The starting design is a nanobody modelled against a cystatin-B-like protein from the sucker fishes, Catostomidae. Its CDR3 lies along a target strand and reaches a helix, while CDR2 and part of the framework face nearby loops. No binding measurements are involved here; every structure and effect is predicted.

Target: MDQQQNGGWSVVESATPEVQNICNKVKTQVEAFIPEVAFDHFTAVSFAHQTGKRMNFVIKVDVETSVSVHVMVSAALPGYPEDLKVLRIQYPKSSSDPLQPF

Starting nanobody: QVQLVESGGGLVQAGGSLRLSCAASESTFSSYVMGWFRQAPGPEREFVATILADGSKTYYRNSVKGRFTISRDNAKNTVYLQMNNMKPEDTAVYYCAARRSGGVIELGYLYYWGQGTQVTVSS

Predicted structure:
């Protein structure tokens, strides 16, 4: 059984303006994982979140035609709404690759 | 574990050319993104060039664009860096690097590294 799919993660949803704002704030952190790139396009497509003592997001971000990066972001819920940390990424991904927590 | 062995370093005059090679020990070489990094005395390693696992896309540090070319031969498990019109600021130890294509990347763990090969450009 794939228990990780139900580990407190929401269903995957289309990105919202708030999710795009998260992506904008962490773009430089994402680029630090891949020293060879500076993304000209960084558009959130879909996301899921996991709520607990901290909030985690997994976000599918399109960066060029048919290419995406999948980004895992952690946020401190209480008292630190702008403390966003990129934990890990997957790159390159196809734009058709399903978004999953990782 | 991927083992990487660089060769082709040496002394070259400004304006000259060198070609670096990096042989990989891994039979699944075609599953790896390959790259070259360099380290001058003092500062951290800096990115030079990378090439995707299938060779479909290359990336370059701006200061080497148009002068350096990365290529790969997946049948020979080898990645190359052709360095033309070399300048004294290209002087560094050059490191071959590999990471799995499409895999999870965490900060502080990015590449398997070779031992490095010295490149010196005299003016």
């Amino acid at each position: 059984m794939d228990q990780q799919q139900n580990g407190g993660w929401s269903v995957v949803e289309s990105a919202t303006p708030e999710v795009q704002n998260i992506c904008n704030k962490v773009k430089t952190q994402v680029e630090a994982f891949i020293p060879e790139v500076a993304f000209d396009h960084f558009t959130a497509v879909s996301f899921a979140h996991q709520t607990g003592k901290r909030m985690n997001f997994v976000i599918k971000v399109d960066v060029e035609t048919s290419v995406s990066v999948h980004v895992m972001v952690s946020a401190a819920l209480p008292g630190y709404p702008e403390d966003l940390k990129v934990l890990r990424i997957q790159y390159p991904k196809s734009s058709s690759d399903p978004l999953q927590p990782f | 574990q991927v083992q990487l062995v660089e060769s082709g370093g040496g002394l070259v005059q400004a304006g000259g050319s060198l070609r670096l090679s990096c042989a990989a020990s891994e039979s699944t070489f075609s599953s790896y993104v390959m790259g070259w990094f360099r380290q001058a005395p003092g500062p951290e390693r800096e990115f030079v060039a990378t090439i995707l696992a299938d060779g479909s896309k290359t990336y370059y540090r701006n200061s080497v664009k148009g002068r350096f070319t990365i290529s790969r031969d997946n049948a020979k498990n080898t990645v190359y860096l052709q360095m033309n019109n070399m300048k004294p600021e290209d002087t560094a130890v050059y490191y071959c690097a590999a990471r799995r294509s499409g895999g999870v990347i965490e900060l502080g763990y990015l590449y398997y590294w070779g031992q490095g090969t010295q490149v010196t450009v005299s003016s």

Numbering is sequential along each chain, not by an antibody scheme. Each mutation is made in the binder's parent sequence, meaning the best design so far.

Gly103 in CDR3 only grazes the target's Ile89, Gln90 and Tyr91. If I introduce G103E, does predicted binding go down? Yes, it drops. The design has no reliable pose, perhaps because this part of the loop needs glycine's small size or flexibility.

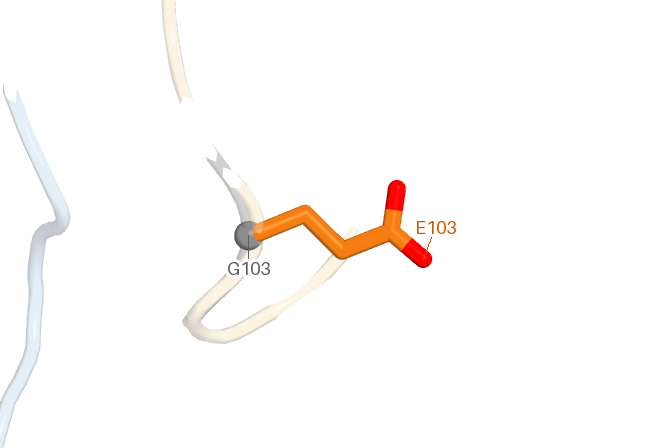
G103E, with no target residue near enough to draw; close-ups show the old side chain in gray, the new in orange and target residues in blue. In every panel, a dashed line is a polar contact in that particular model; the description keeps to bonds found in a majority of the models.

Neighboring Gly102 brushes the target from Gln90 to Lys93. Is the G102H variant expected to hold on as well as before? No, it holds on less well. Its placement is uncertain, and a ring may be hard to fit so near the target's backbone.

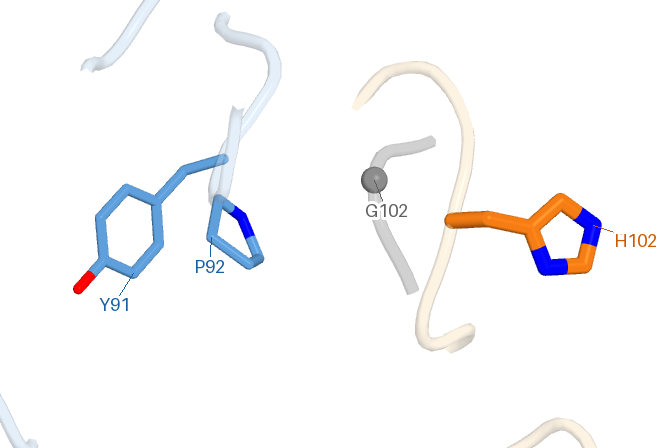
G102H beside the target's Tyr91 and Pro92.

Arg99 in CDR3 forms a salt bridge with the target's Glu36 and hydrogen-bonds to its Tyr91 backbone. Would R99K bind better or worse than the parent sequence? Worse, by prediction, with no dependable pose. Lysine keeps the charge but probably cannot serve both partners as arginine's broad guanidinium group does.

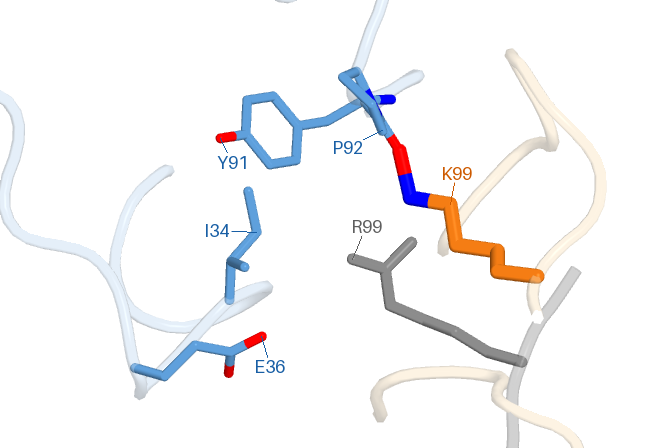
R99K with the target's Ile34, Glu36, Tyr91 and Pro92.

Val104 in CDR3 rests against the target's Arg88, Gln90 and Phe102. Is V104H worth synthesizing if my goal is tighter binding? No, it is predicted to bind far worse. No convincing complex emerges, which suggests that a larger, polar ring suits this spot poorly.

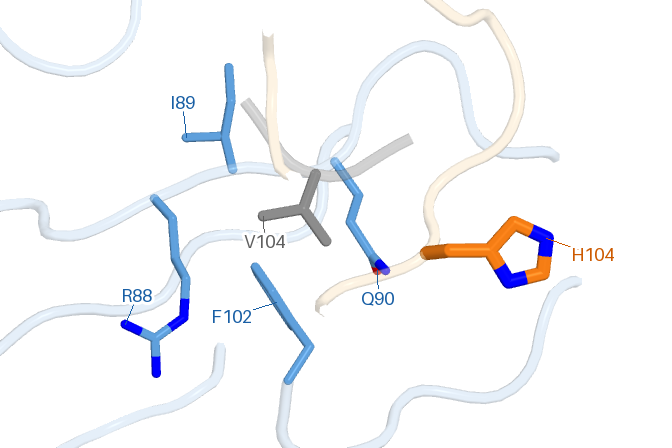
V104H laid onto the earlier design's pose, with the target's Arg88, Gln90 and Phe102.

Thr50 in CDR2 leans on the target's Glu36. What does T50R do to predicted affinity? It raises it. Arg50 forms a salt bridge with Glu36, the likely source of the gain. Elsewhere, the binder's Val33 meets the target's Pro92, and its Lys57 reaches the Thr65 backbone and Val67. The binder's Phe37 and Phe47 leave the target's Pro35, and its Tyr59 leaves Glu36. T50R joins the parent sequence.

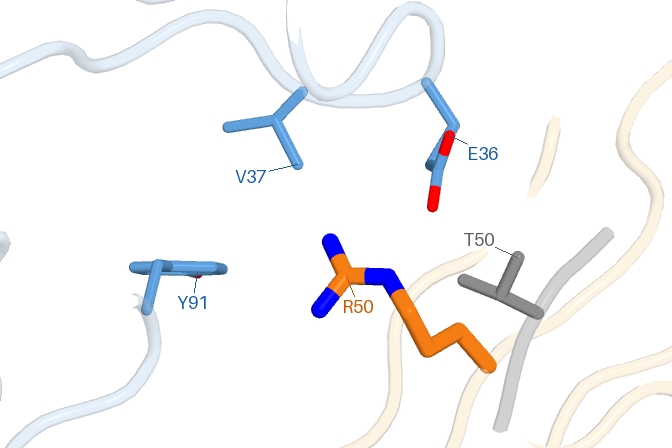
T50R with the target's Glu36, Val37 and Tyr91.

Ile105 in CDR3 packs against the target's Phe33 and Ile89 and shares a backbone hydrogen bond with the latter. If I introduce I105P, does modelled binding go down? Yes, sharply, and the pose becomes unreliable. Proline lacks an amide hydrogen and constrains the chain, so it probably disrupts the pairing with the target strand.

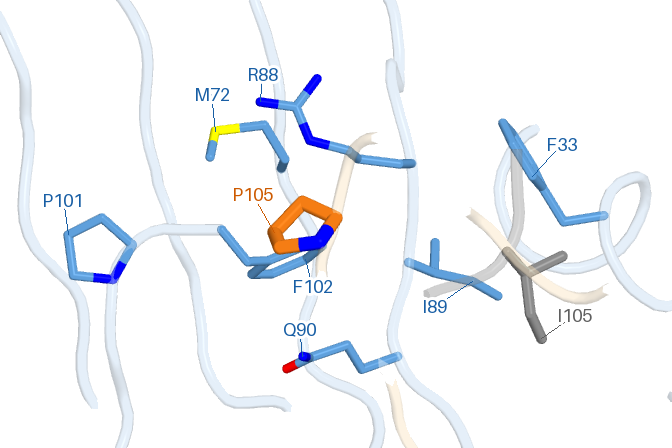
I105P laid onto the earlier design's pose, with target residues including Phe33, Arg88 and Ile89.

Glu106 in CDR3 makes only glancing contact with the target's Phe33 and Arg88. Does the E106G variant hold on as well as before? No, it is predicted to hold on far less well, without a trustworthy pose. Such faint contacts do not explain the loss, though glycine may loosen the loop.

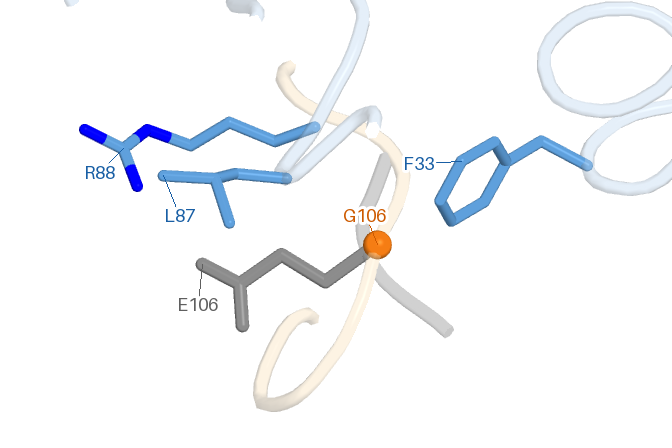
E106G near the target's Phe33, Leu87 and Arg88.

Tyr59 in CDR2 now lies against the target's Glu64 and hydrogen-bonds to it. Would Y59R bind better or worse than the parent sequence? Far worse, in the prediction. Despite the nearby acid, the design finds no reliable placement, so the flat ring may matter more than an added charge.

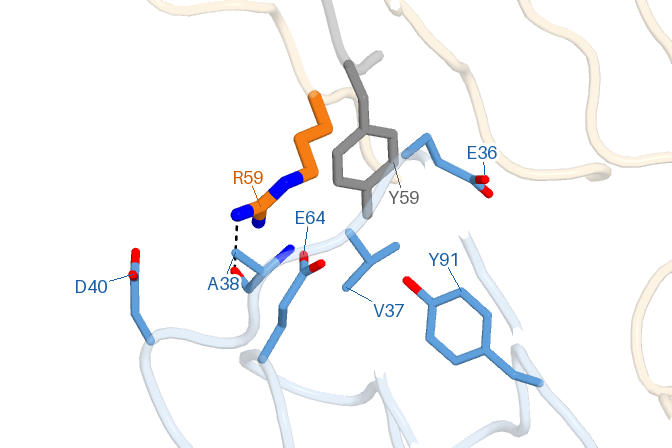
Y59R with target residues including Glu36, Glu64 and Tyr91.

Leu52 in CDR2 just skims the target's Pro92. Is L52F worth synthesizing for tighter binding? Yes, likely so, as predicted binding improves. Phe52 settles against the target's Val67 and Pro92, apparently covering a hydrophobic patch that leucine hardly reached. L52F is carried forward alongside T50R.

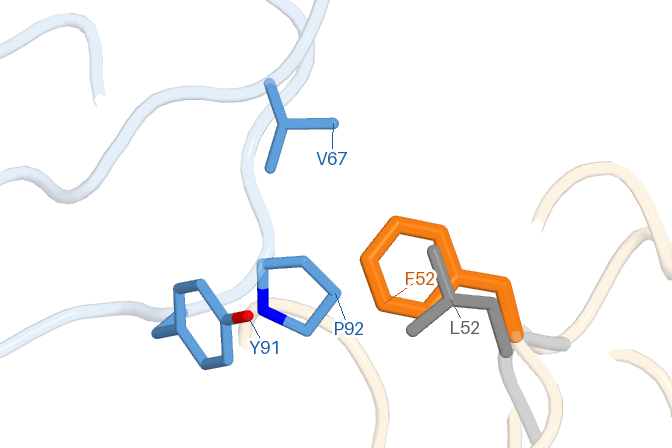
L52F with the target's Val67, Tyr91 and Pro92.

The binder's Glu106 still sits at the fringe of the target's Phe33 and Arg88. What does E106M do to computed affinity? It lowers it. Met106 does pack against Arg88, but that contact may not make up for losing a polar group.

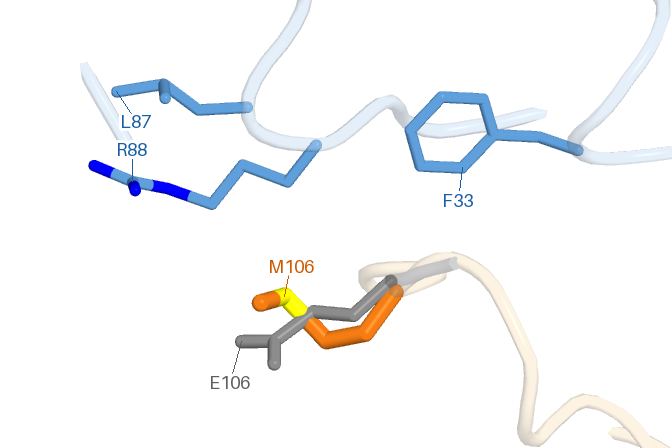
E106M near the target's Phe33, Leu87 and Arg88.

Lys57 in CDR2 hydrogen-bonds to the target's Thr65 backbone and rests on its Val67. If I introduce K57R, does predicted binding go down? No, it goes up. Arg57 gives up the Val67 contact but keeps the hydrogen bond and adds a salt bridge with the target's Glu64. Its guanidinium group seems able to engage both at once. K57R enters the parent sequence.

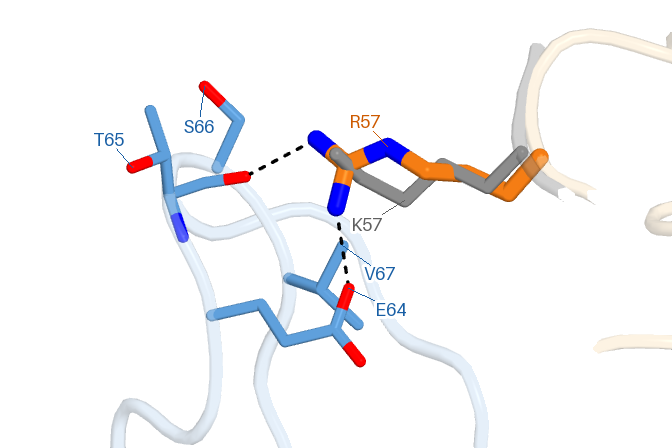
K57R with the target's Glu64, Thr65, Ser66 and Val67.

The binder's Glu106 continues to brush the target's Phe33 and Arg88. Is the E106Q variant expected to hold on as well as before? Yes, about as well, and the parent sequence stays unchanged. Gln106 makes the same faint contacts. Taken with glycine and methionine, this suggests that a polar side chain of this length matters more than its charge.

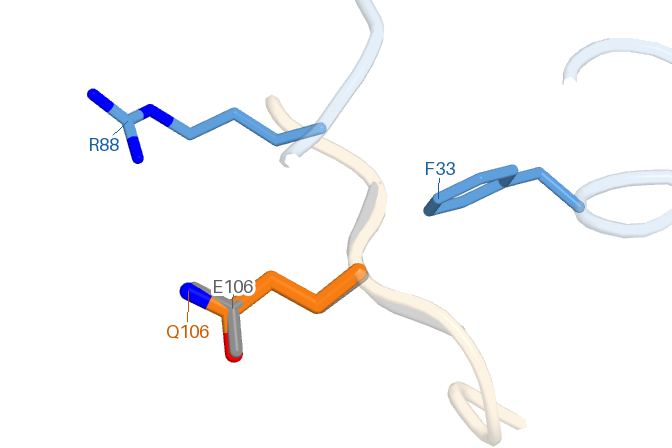
E106Q near the target's Phe33 and Arg88.

Tyr111 in CDR3 packs against the target's Glu36 and hydrogen-bonds to it. Would Y111P bind better or worse than the parent sequence? Neither; the prediction is about the same, so it is not kept. Pro111 has no lasting target contact. The binder's Arg50 trades its Glu36 salt bridge for a hydrogen bond to the Pro35 backbone, while its Leu107 and Leu110 lose the target's Ala32 and Ile34, respectively. New packing of binder Phe37 on target Pro35 and binder Phe52 on target Tyr91 may offset these losses.

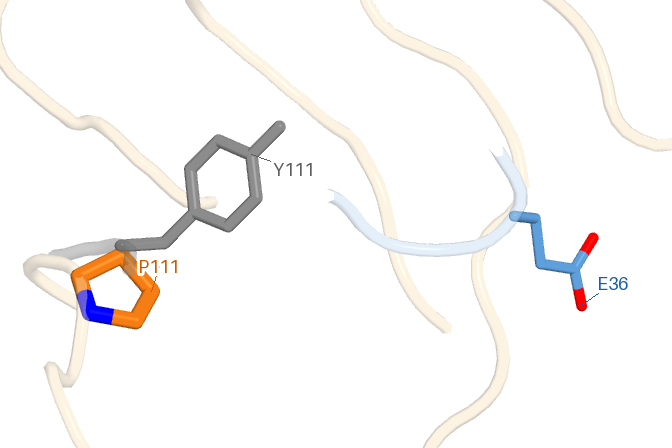
Y111P beside the target's Glu36.

The binder's Gly103 still grazes the target's Ile89, Gln90 and Tyr91. Is G103R worth synthesizing for tighter binding? No, it is predicted to bind worse. Arg103 adds no firm contact, the binder's Gly102 loses a backbone hydrogen bond with the target's Pro92, and its Leu110 leaves the target's Ile34. Since both charges do worse here, the loop's shape probably depends on glycine.

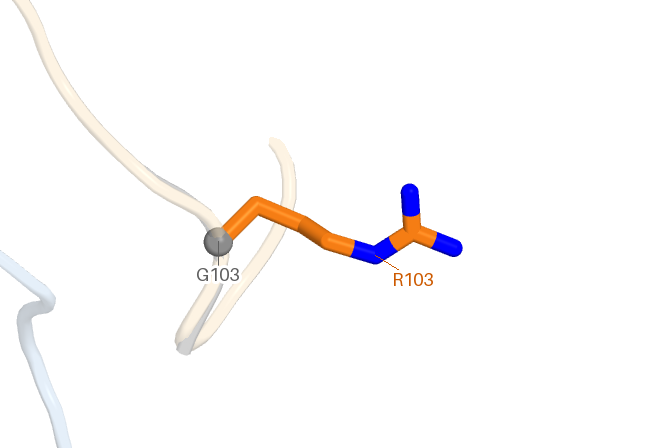
G103R, with no target residue near enough to draw.

In the parent sequence, Gly102 makes that backbone hydrogen bond with the target's Pro92. What does G102Q do to predicted affinity? It lowers it greatly. Gln102 hydrogen-bonds to the target's Lys93 instead, apparently a poor trade for the close approach of the two backbones.

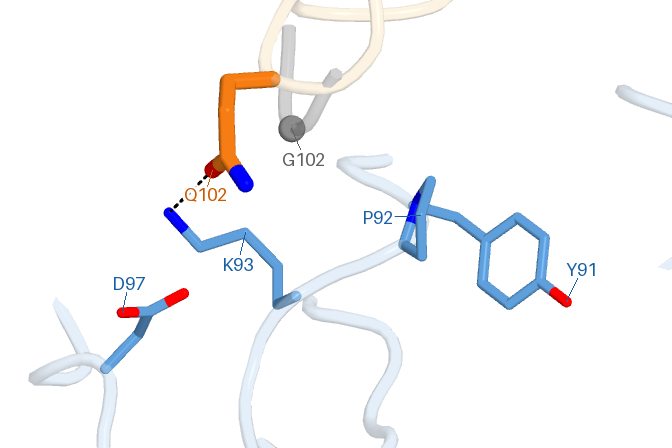
G102Q with the target's Tyr91, Pro92, Lys93 and Asp97.

The binder's Arg57 holds the target's Glu64 by a salt bridge and its Thr65 backbone by a hydrogen bond. If I introduce R57N, does computed binding go down? Yes, steeply. Asn57 manages only a hydrogen bond to Glu64. The binder's Phe52 gains contact with the target's Tyr91, but its Tyr59 loses Glu64 and its Arg50 loses the Glu36 salt bridge. A long, positive side chain here seems to steady much of CDR2.

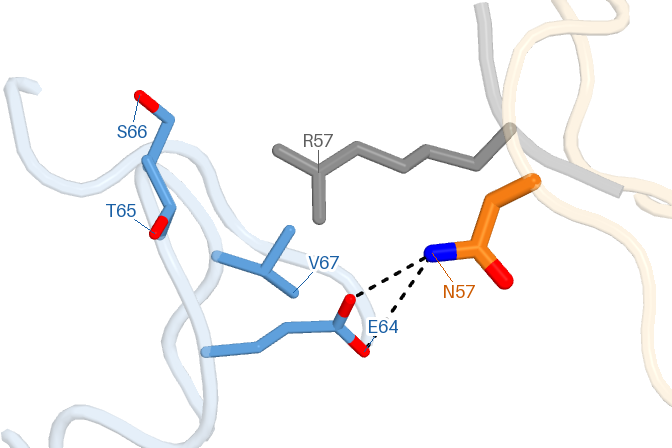
R57N with the target's Glu64, Thr65, Ser66 and Val67.

The binder's Gly102 remains bonded, backbone to backbone, to the target's Pro92. Does the G102D variant hold on as well as before? No, it is predicted to hold on far less well. Asp102 keeps no consistent target contact, even with the target's Lys93 nearby. Histidine, glutamine and aspartate all fare worse, pointing to a need for glycine's size or backbone freedom.

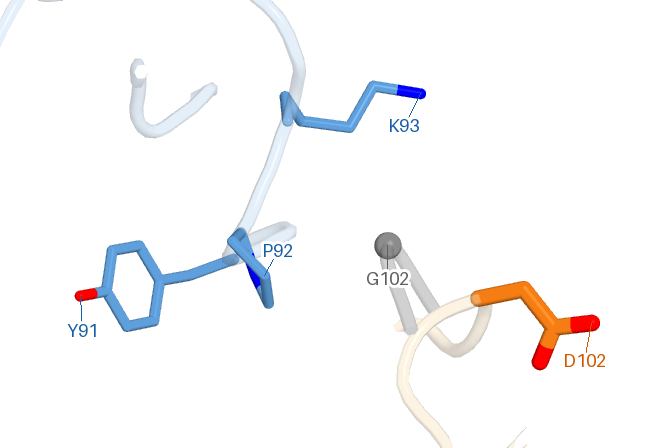
G102D with the target's Tyr91, Pro92 and Lys93.

The best design overall is T50R+L52F+K57R, with all its mutations in CDR2. It is predicted to bind far better than the starting nanobody, and its interface is modelled with confidence.

Final nanobody: QVQLVESGGGLVQAGGSLRLSCAASESTFSSYVMGWFRQAPGPEREFVARIFADGSRTYYRNSVKGRFTISRDNAKNTVYLQMNNMKPEDTAVYYCAARRSGGVIELGYLYYWGQGTQVTVSS

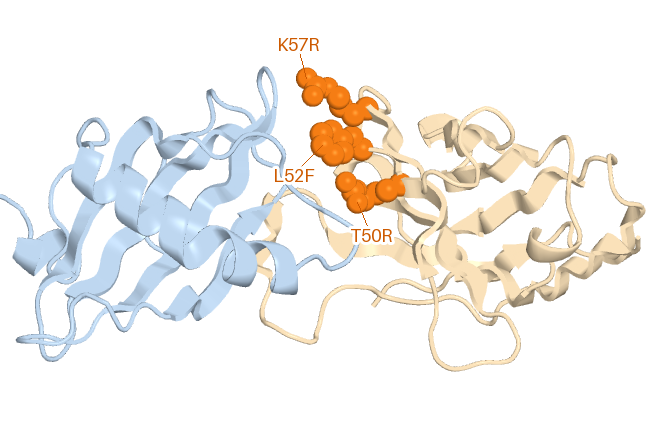
The final complex, with the target in pale blue, the binder in pale orange and the side chains that differ from the start as orange spheres.

Against this target, the predictions favor arginines at binder positions 50 and 57, paired with the target's Glu36 and Glu64. They also favor two aromatic rings in CDR2: binder Phe52 on the target's Val67 and Pro92, and binder Tyr59 against its Glu64.

In CDR3, they favor Arg99 for reaching the target's Tyr91 backbone, glycines at 102 and 103, and a compact hydrophobic residue, Val104, against the target's Arg88 and Phe102. Binder Ile105 should keep both its packing around the target's Phe33 and its backbone bond to the target's Ile89. Binder position 106 accepts glutamate or glutamine, and Tyr111 can give way to proline at little predicted cost.

The changes to avoid in the binder, by these predictions, are side chains at 102 or 103, lysine at 99, histidine at 104, proline at 105, glycine or methionine at 106, and a short neutral residue at 57. Positive charge appears to help only where it fits, since arginine in place of Tyr59 fares far worse even beside an acidic partner.